# A minibinder against the response regulatory domain of CtrA

The starting design was a helical minibinder of 94 residues, modelled against the response regulatory domain of the cell cycle response regulator CtrA from *Brucella suis* biovar 1. Its fourth helix lay across the target, flanked by contacts from helices 1, 3 and 5.

Target sequence: RVLLIEDDSAIAQSIELMLKSESFNVYTTDLGEEGIDLGKLYDYDIILLDLNLPDMSGYEVLRTLRLSKVKTPILILSGMAGIEDKVRGLGFGADDYMTKPFHKDELIARIHAIV

Starting binder sequence: GAYVSPEQREIAYLLMKKDGRPLSEDRISKAFELAGLYKEKRRTGSAGAIRRFEALKEELRKTEPDVYAIYVQYASAMRRYGSDASVLEFARAR

In silico complex, binder last:
């Protein structure tokens, strides 16, 4: 099971199609608060987390999940390619970081490496 | 609980995941009651509306997590697509 926390409808739909083609079951929300709630309530195999969300920073989502002792693997999705953002995300306990745009093969490979 | 349209009922059934408990009319009504409270919270911003939404949300999170998950998926889809008809089309395509 995959939790996708992404506010861009076109990106979310593209990821959902990529993952459905690989037989993943995807749950999607566009709000960080809802992503935190779902991540605490259910045992997902991986969380795909966008850093730019309308209600909060994706870093706050990540921090809150880890402070709540959620150990679910987290792959950050970001349009921000800065080295400081990558280091910051991994320092908060993300498992990997992937920049947008990306290809299906890269997404699937990174999920398999983490899961 | 809230009245639930035939469209909203079909949406709830399509969003229910395999690991959830069987869906009853009362459970569907609770998901859409929370959706209605979310809409009122956003429309007014009043302390009363916020309190009512947060109270039911917390109750469902703890006692009926599958119902809460239906609410989240419905609310997220409504924010993306804007109507019950469009959300139903999305749910059928999944």
């Amino acid at each position: 099971r995959v939790l996708l926390i992404e506010d861009d409808s076109a990106i979310a739909q593209s990821i959902e199609l990529m993952l459905k083609s690989e037989s993943f079951n995807v749950y999607t929300t566009d709000l960080g608060e809802e992503g935190i709630d779902l991540g605490k309530l259910y045992d997902y195999d991986i969380i795909l987390l966008d850093l730019n969300l309308p209600d909060m920073s994706g870093y706050e989502v990540l921090r809150t999940l880890r402070l709540s002792k959620v150990k679910t693997p987290i792959l950050i999705l970001s349009g921000m390619a800065g080295i400081e953002d990558k280091v910051r995300g991994l320092g908060f306990g993300a498992d990997d970081y992937m920049t947008k745009p990306f290809h299906k093969d890269e997404l699937i490979a990174r999920i398999h490496a983490i899961v | 609980g809230a009245y639930v349209s035939p469209e909203q009922r079909e949406i709830a059934y399509l969003l229910m995941k395999k690991d959830g408990r069987p869906l009853s009319e009362d459970r569907i009504s609770k998901a859409f009651e929370l959706a209605g409270l979310y809409k009122e919270k956003r429309r007014t911003g009043s302390a009363g509306a916020i309190r009512r939404f947060e109270a039911l949300k917390e109750e469902l999170r703890k006692t009926e997590p599958d119902v809460y998950a239906i609410y989240v998926q419905y609310a997220s889809a409504m924010r993306r697509y804007g109507s019950d008809a469009s959300v139903l089309e999305f749910a059928r395509a999944r």

All structures and outcomes described here came from computation, and none was measured in the laboratory. Each design was compared with its parent, the best sequence up to that point, and every substitution was in the binder.

## The acidic patch and the interface rim

The first design changed D to E at position 19, V to R at position 72 and R to K at position 79. D19 had grazed target R1, V72 had rested on target E34 and L38, and R79 had covered target D30 and L31 while forming salt bridges with D30 and E34. This binder was predicted to underperform the parent badly. No reliable pose emerged, so the contacts could not explain the loss.

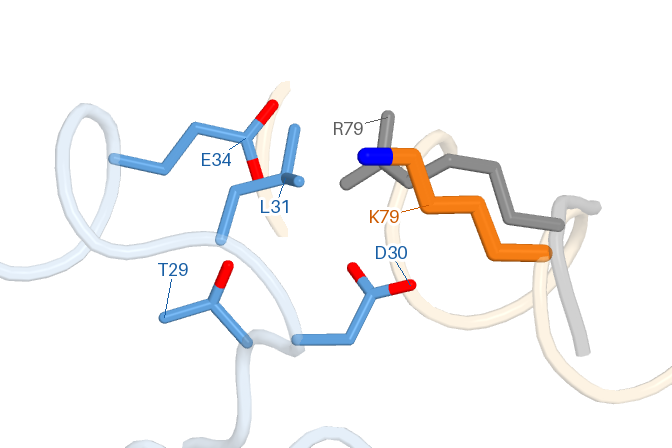
R to K at position 79 on the parent's pose, with the old side chain gray, the new one orange and target D30, L31 and E34 blue. Each close-up shows one of several predicted models, with close polar atoms joined by dashes; a bond that most other predictions lack is treated as absent in the text.

The second design changed E to Y at position 54, E to A at position 89 and R to L at position 94. Neither glutamate had made steady contact, while R94 had hydrogen-bonded to the backbone of target V26. Following these substitutions, the modelled complex showed greatly impaired binding. Its arrangement was uncertain, and no single substitution could be blamed.

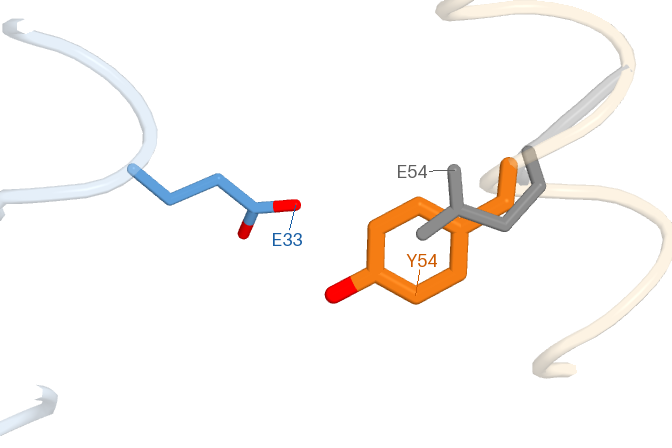
E to Y at position 54 on the parent's pose, near target E33.

The third design changed D to Y at position 19, R to M at position 61 and R to N at position 79. D19 had brushed target R1, R61 had paired with target D37 near the like-charged K40, and R79 had bridged target D30 and E34. The substitutions rendered the binder about equally potent in predicted binding. Y19 lay against target Y27, M61 met target D37 and L41, and N79 hydrogen-bonded to target D30. These contacts, with new ones from binder Q73 and Y81, may have offset the lost salt bridges. The parent was retained.

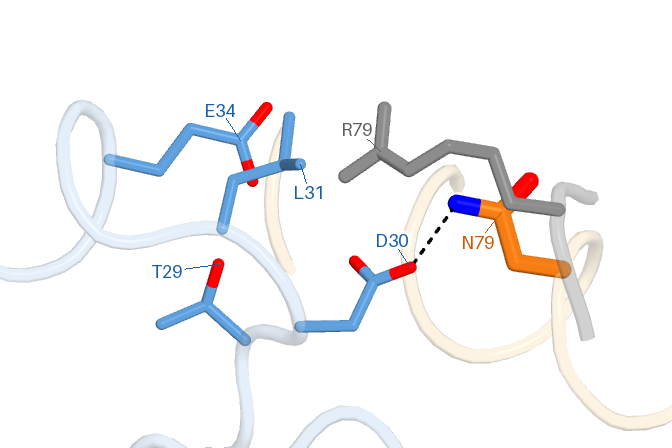
R to N at position 79, with target D30, L31 and E34.

The fourth design changed Y to R at position 13, R to K at position 61 and Y to W at position 71. Y13 had lacked a steady partner, R61 had paired with target D37, and Y71 had scarcely reached target E34. In the model, the combination appeared to impair binding severely. Without a dependable pose, the cause remained open.

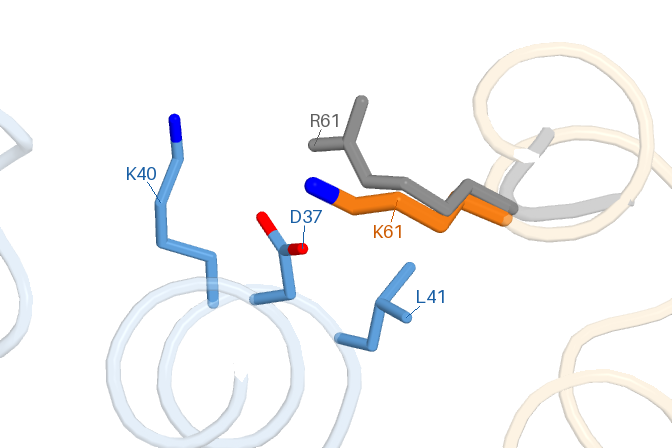
R to K at position 61 on the parent's pose, near target D37, K40 and L41.

The fifth design changed R to E at position 61, R to N at position 80 and R to T at position 94. On the target, R61 had engaged D37, R80 had touched S9 and paired with E16, and R94 had reached the V26 backbone. This sequence was predicted to bind far more loosely and could not be placed reliably. Removing so much positive charge probably suited the acidic surface poorly.

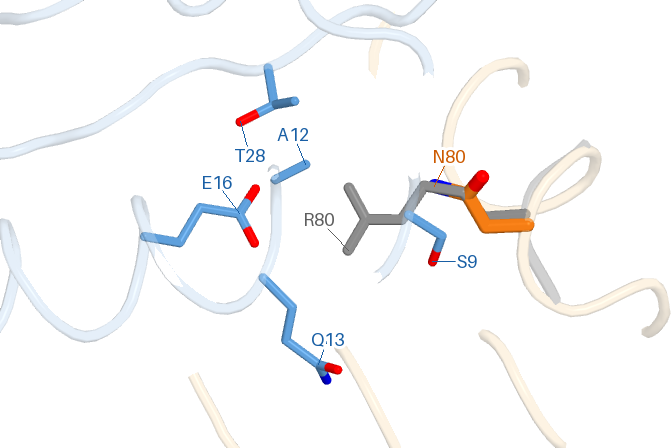
R to N at position 80 on the parent's pose, near target S9, Q13 and E16.

The sixth design changed E to K at position 54, K to Y at position 57 and R to H at position 79. E54 had made no lasting contact, whereas K57 had formed salt bridges with target E33 and D37, and R79 with target D30 and E34. The binder was predicted to fall far short of the parent. It had no convincing pose, perhaps because tyrosine and a mostly neutral histidine could not replace those charges.

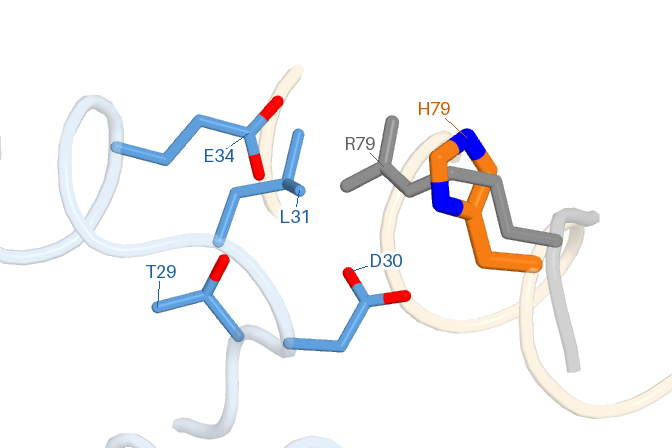
R to H at position 79 on the parent's pose, near target D30, L31 and E34.

The seventh design changed only K to Y at position 57, replacing the partner of target E33 and D37. Following this substitution, computed binding was greatly impaired, and no trustworthy pose remained. This change alone could therefore account for the preceding loss. The neighboring carboxylates probably needed the lysine's positive charge.

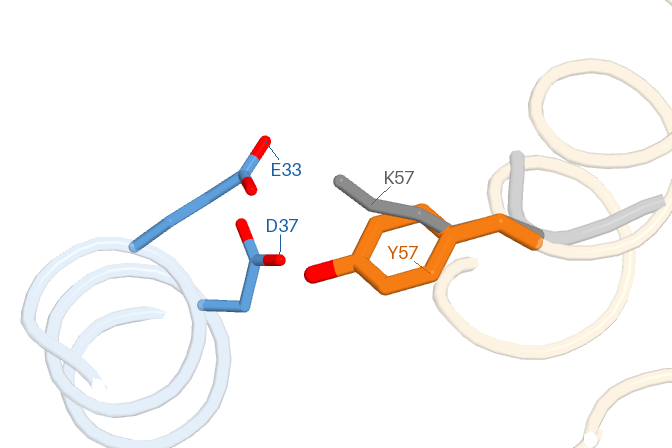
K to Y at position 57 on the parent's pose, near target E33 and D37.

## Helix 4 and its neighbors

The eighth design changed V to I at position 72 and F to Y at position 90. V72 had sat against target E34 and L38, and F90 had grazed target E16. The pair rendered the binder more potent in predicted binding. I72 kept the same partners and Y90 hydrogen-bonded to target E16, although binder R61 lost its salt bridge to target D37. Fuller packing, the added hydroxyl or both may have helped. This design became the parent.

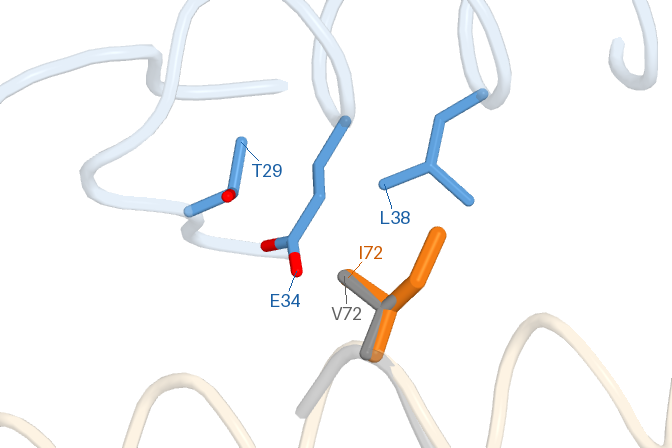
V to I at position 72, with target T29, E34 and L38.

The ninth design changed R to S at position 80, where arginine had touched target S9 and paired with target E16. The substitution appeared to impair modelled binding greatly, leaving no credible pose. Serine, short and uncharged, presumably could not reach that target helix.

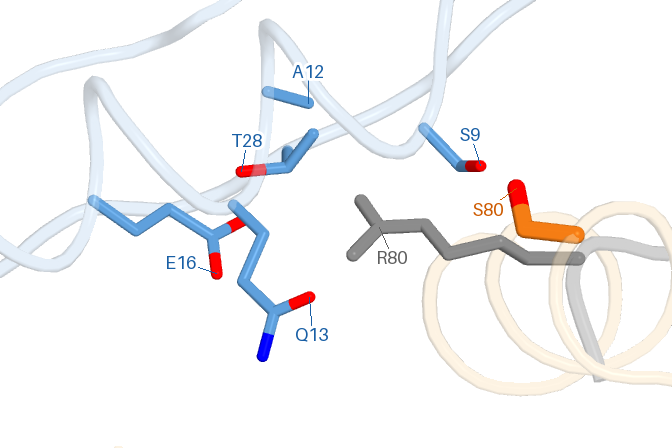
R to S at position 80, with target S9, Q13 and E16.

The tenth design changed R to K at position 79, where arginine had lain over target D30 and L31 and bridged D30 and E34. This sequence was predicted to bind more loosely. K79 kept only the salt bridge to target D30, and contacts shifted elsewhere, with binder D66 losing a hydrogen bond to target Y42. Because the charge was preserved, arginine's broad guanidinium group probably contributed through its shape and hydrogen bonding.

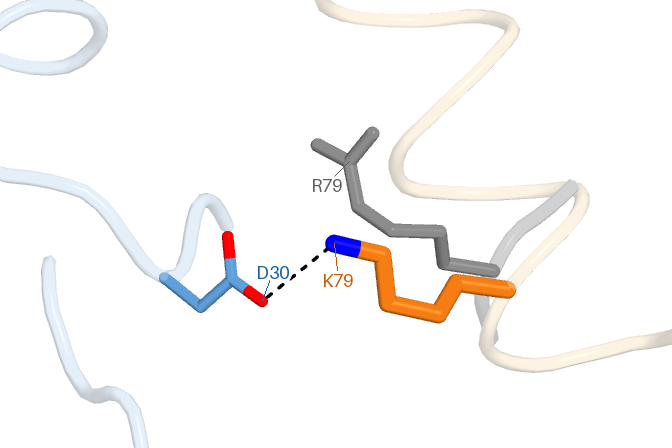
R to K at position 79 near target D30, with the parent laid onto the new pose.

The eleventh design changed R to Q at position 80 and Y to S at position 81. R80 had engaged target S9 and E16, while Y81 had only skimmed target Q13. The binder was predicted to underperform the parent by a wide margin and lacked a reliable pose. The earlier serine result at position 80 made loss of arginine the likelier cause.

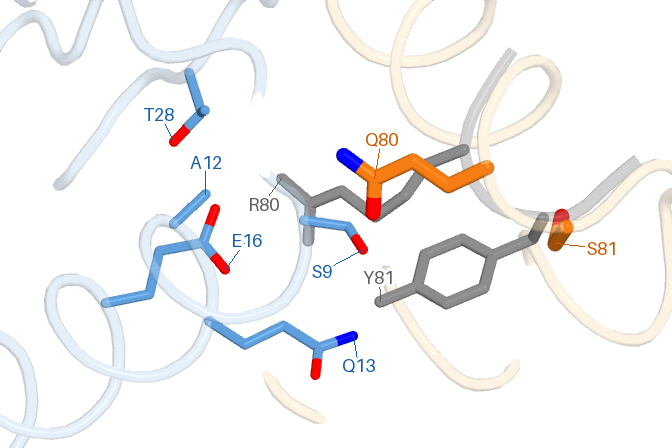
R to Q at position 80 and Y to S at position 81 on the parent's pose, near target S9, Q13 and E16.

The twelfth design changed S to N at position 76, where serine had hydrogen-bonded to target D30. Following the substitution, the modelled complex showed impaired binding. N76 touched target T29 and hydrogen-bonded to target E34 and the D30 backbone, and binder R61 regained its salt bridge. However, binder D66 and A93 lost hydrogen bonds to target Y42 and K20, respectively. The larger side chain may have gained local contacts by shifting the rest of the binder.

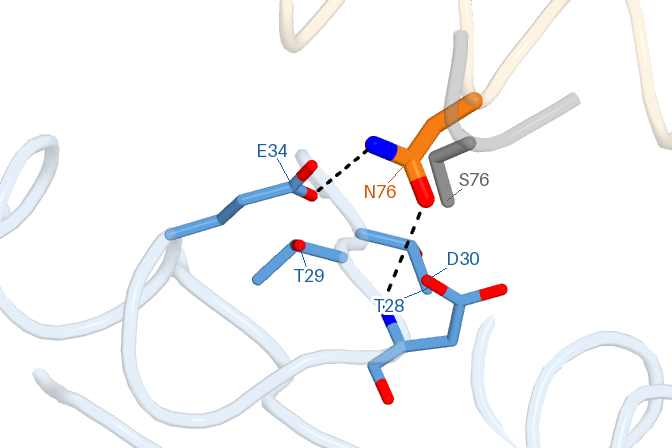
S to N at position 76, with target T29, D30 and E34.

The thirteenth design changed R to E at position 61, where arginine had rested on target D37 near target K40. The reversal rendered the binder less potent in predicted binding. E61 placed a negative charge beside target D37, and binder K57 lost its salt bridge to target E33. Repulsion was a plausible cause, since neutral methionine had been tolerated here in the third design.

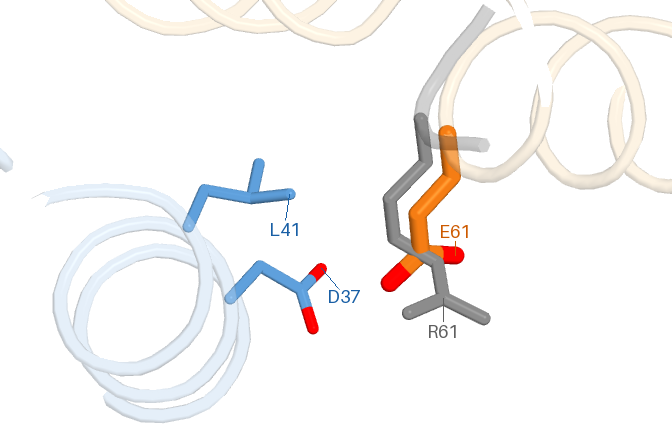
R to E at position 61, with target D37 and L41.

## Around the target strand and its flanking helices

The fourteenth design changed R to L at position 94. The terminal arginine had hydrogen-bonded to the backbone of target V26 and, through its own backbone, to target K20. In the model, the substitution appeared to improve binding. L94 kept the K20 bond and settled against target E16, while binder K18 gained contact with target Y27. Leucine probably suited the nonpolar stretch of the glutamate side chain. It was carried forward, and its effect here suggested that the second design had suffered from its other substitutions.

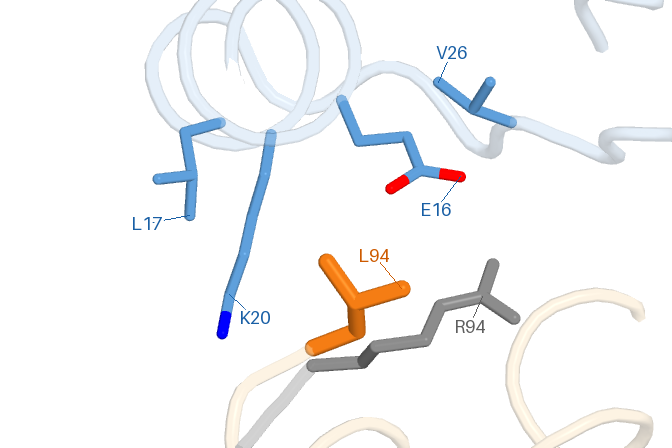
R to L at position 94, with target E16, L17, K20 and V26.

The fifteenth design changed P to F at position 65, Q to I at position 73 and A to D at position 93. P65 had touched target L41 and Q73 target Y27, while the backbones of P65 and A93 had hydrogen-bonded to target Y42 and K20, respectively. This sequence was predicted to bind much more loosely. F65 still met target L41, I73 contacted target Y27 and L38, and D93 formed a salt bridge with target K20. Binder F65 and R21 both lost contact with target Y42, which may have mattered, but the contacts did not readily explain so large a decline.

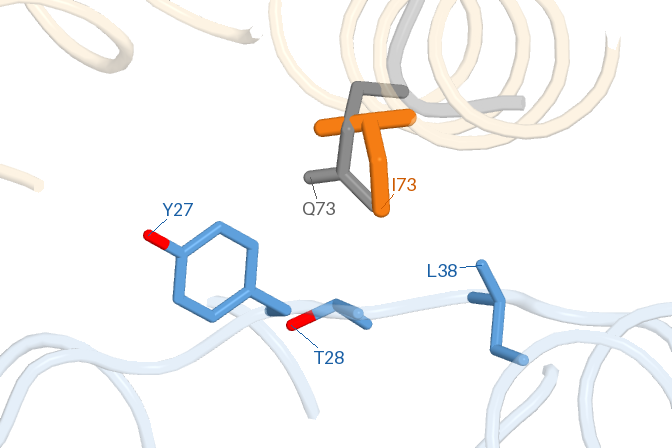
Q to I at position 73, with target Y27, T28 and L38.

The sixteenth design changed D to T at position 19 and I to V at position 72. In this parent, D19 had paired with target R1 and held target Y27 through packing and hydrogen bonds, while I72 had contacted target E34 and L38. The binder was predicted to underperform the parent. T19 kept packing and backbone contacts but lost the salt bridge and side-chain hydrogen bond, and V72 met the same partners with less bulk. Either change could have been responsible.

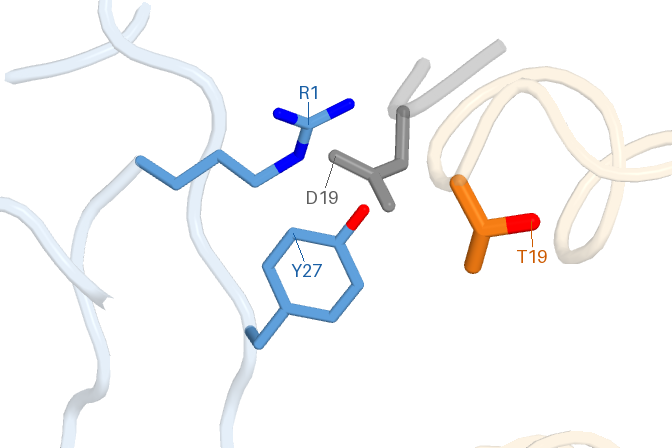
D to T at position 19, with target R1 and Y27.

The seventeenth design changed D to T at position 19, R to I at position 21 and R to K at position 61. D19 had engaged target R1 and Y27, R21 had touched target Y42 near the like-charged target R1, and R61 had paired with target D37 near K40. Following these substitutions, the modelled complex showed greatly improved binding. T19 and I21 both lay against target Y27, and K61 held target D37 without crowding K40. Binder K18 left target Y27, paired with target E16 and hydrogen-bonded backbone to backbone with target V26. Relief of charge repulsion and new packing probably helped. T19 and K61 had each appeared in poorer designs, which pointed toward I21 without isolating it. All three were carried forward.

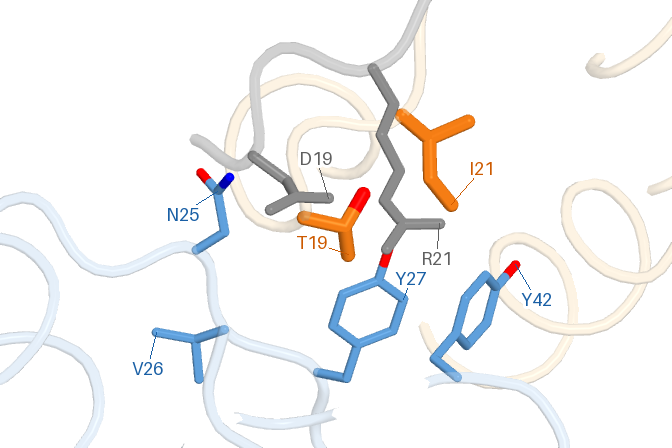
D to T at position 19 and R to I at position 21 near target V26, Y27 and Y42, with the parent laid onto the new pose.

The eighteenth design changed A to T at position 69 and R to V at position 79. A69 had nestled against target Y27 and Y42, and R79 had engaged target D30, L31 and E34. The pair rendered the binder far less potent in predicted binding, with no dependable pose. Crowding at position 69 or the loss of polar contacts at position 79 might have been the cause.

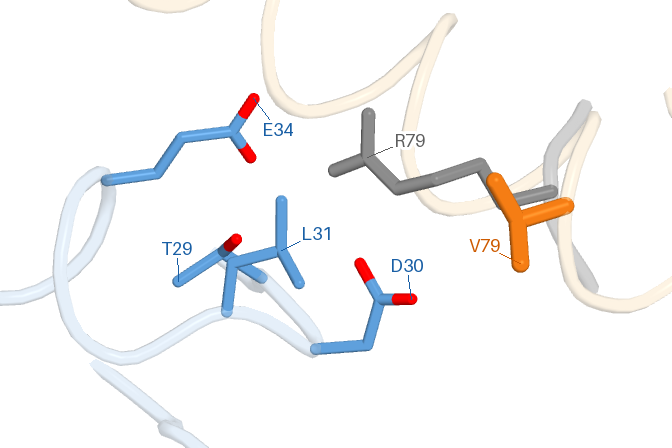
R to V at position 79 on the parent's pose, near target D30, L31 and E34.

## The interface as a whole

The seventeenth design was the best of the series, with predicted binding far better than that of the start. It differed from the start in carrying T19, I21, K61, I72, Y90 and L94.

Final binder sequence: GAYVSPEQREIAYLLMKKTGIPLSEDRISKAFELAGLYKEKRRTGSAGAIRRFEALKEELKKTEPDVYAIYIQYASAMRRYGSDASVLEYARAL

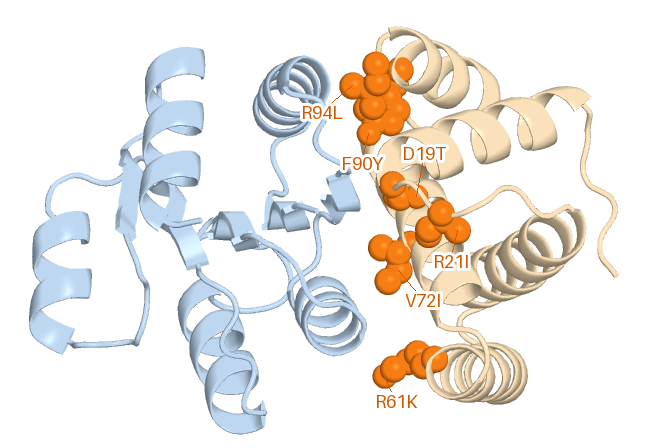
The final complex, with the target pale blue, the binder pale orange and side chains that differ from the start as orange spheres.

The predictions favored a binder that met the target's acidic surface with positive side chains: lysine at position 57 for target E33, lysine or arginine at position 61 for target D37, and arginine at position 79 for target D30 and E34. Neutral residues at positions 61 and 79 were tolerated in one combination. Arginine was also strongly preferred at position 80, although in the final model it touched only target S9.

Nonpolar packing complemented these charges. The favored binder set P65, Y68, A69 and I72 against target Y27, L38, L41 and Y42, and placed leucine at position 94 against target E16 and L17. Uncharged residues at positions 19 and 21 beside target Y27, isoleucine at position 72 and a tyrosine hydroxyl at position 90 were favored only as parts of combinations.

The predictions argued against tyrosine at position 57, negative charge at position 61, enlarging serine to asparagine at position 76 and shorter neutral residues at position 80. At position 79, even the conservative exchange of arginine for lysine lowered predicted binding.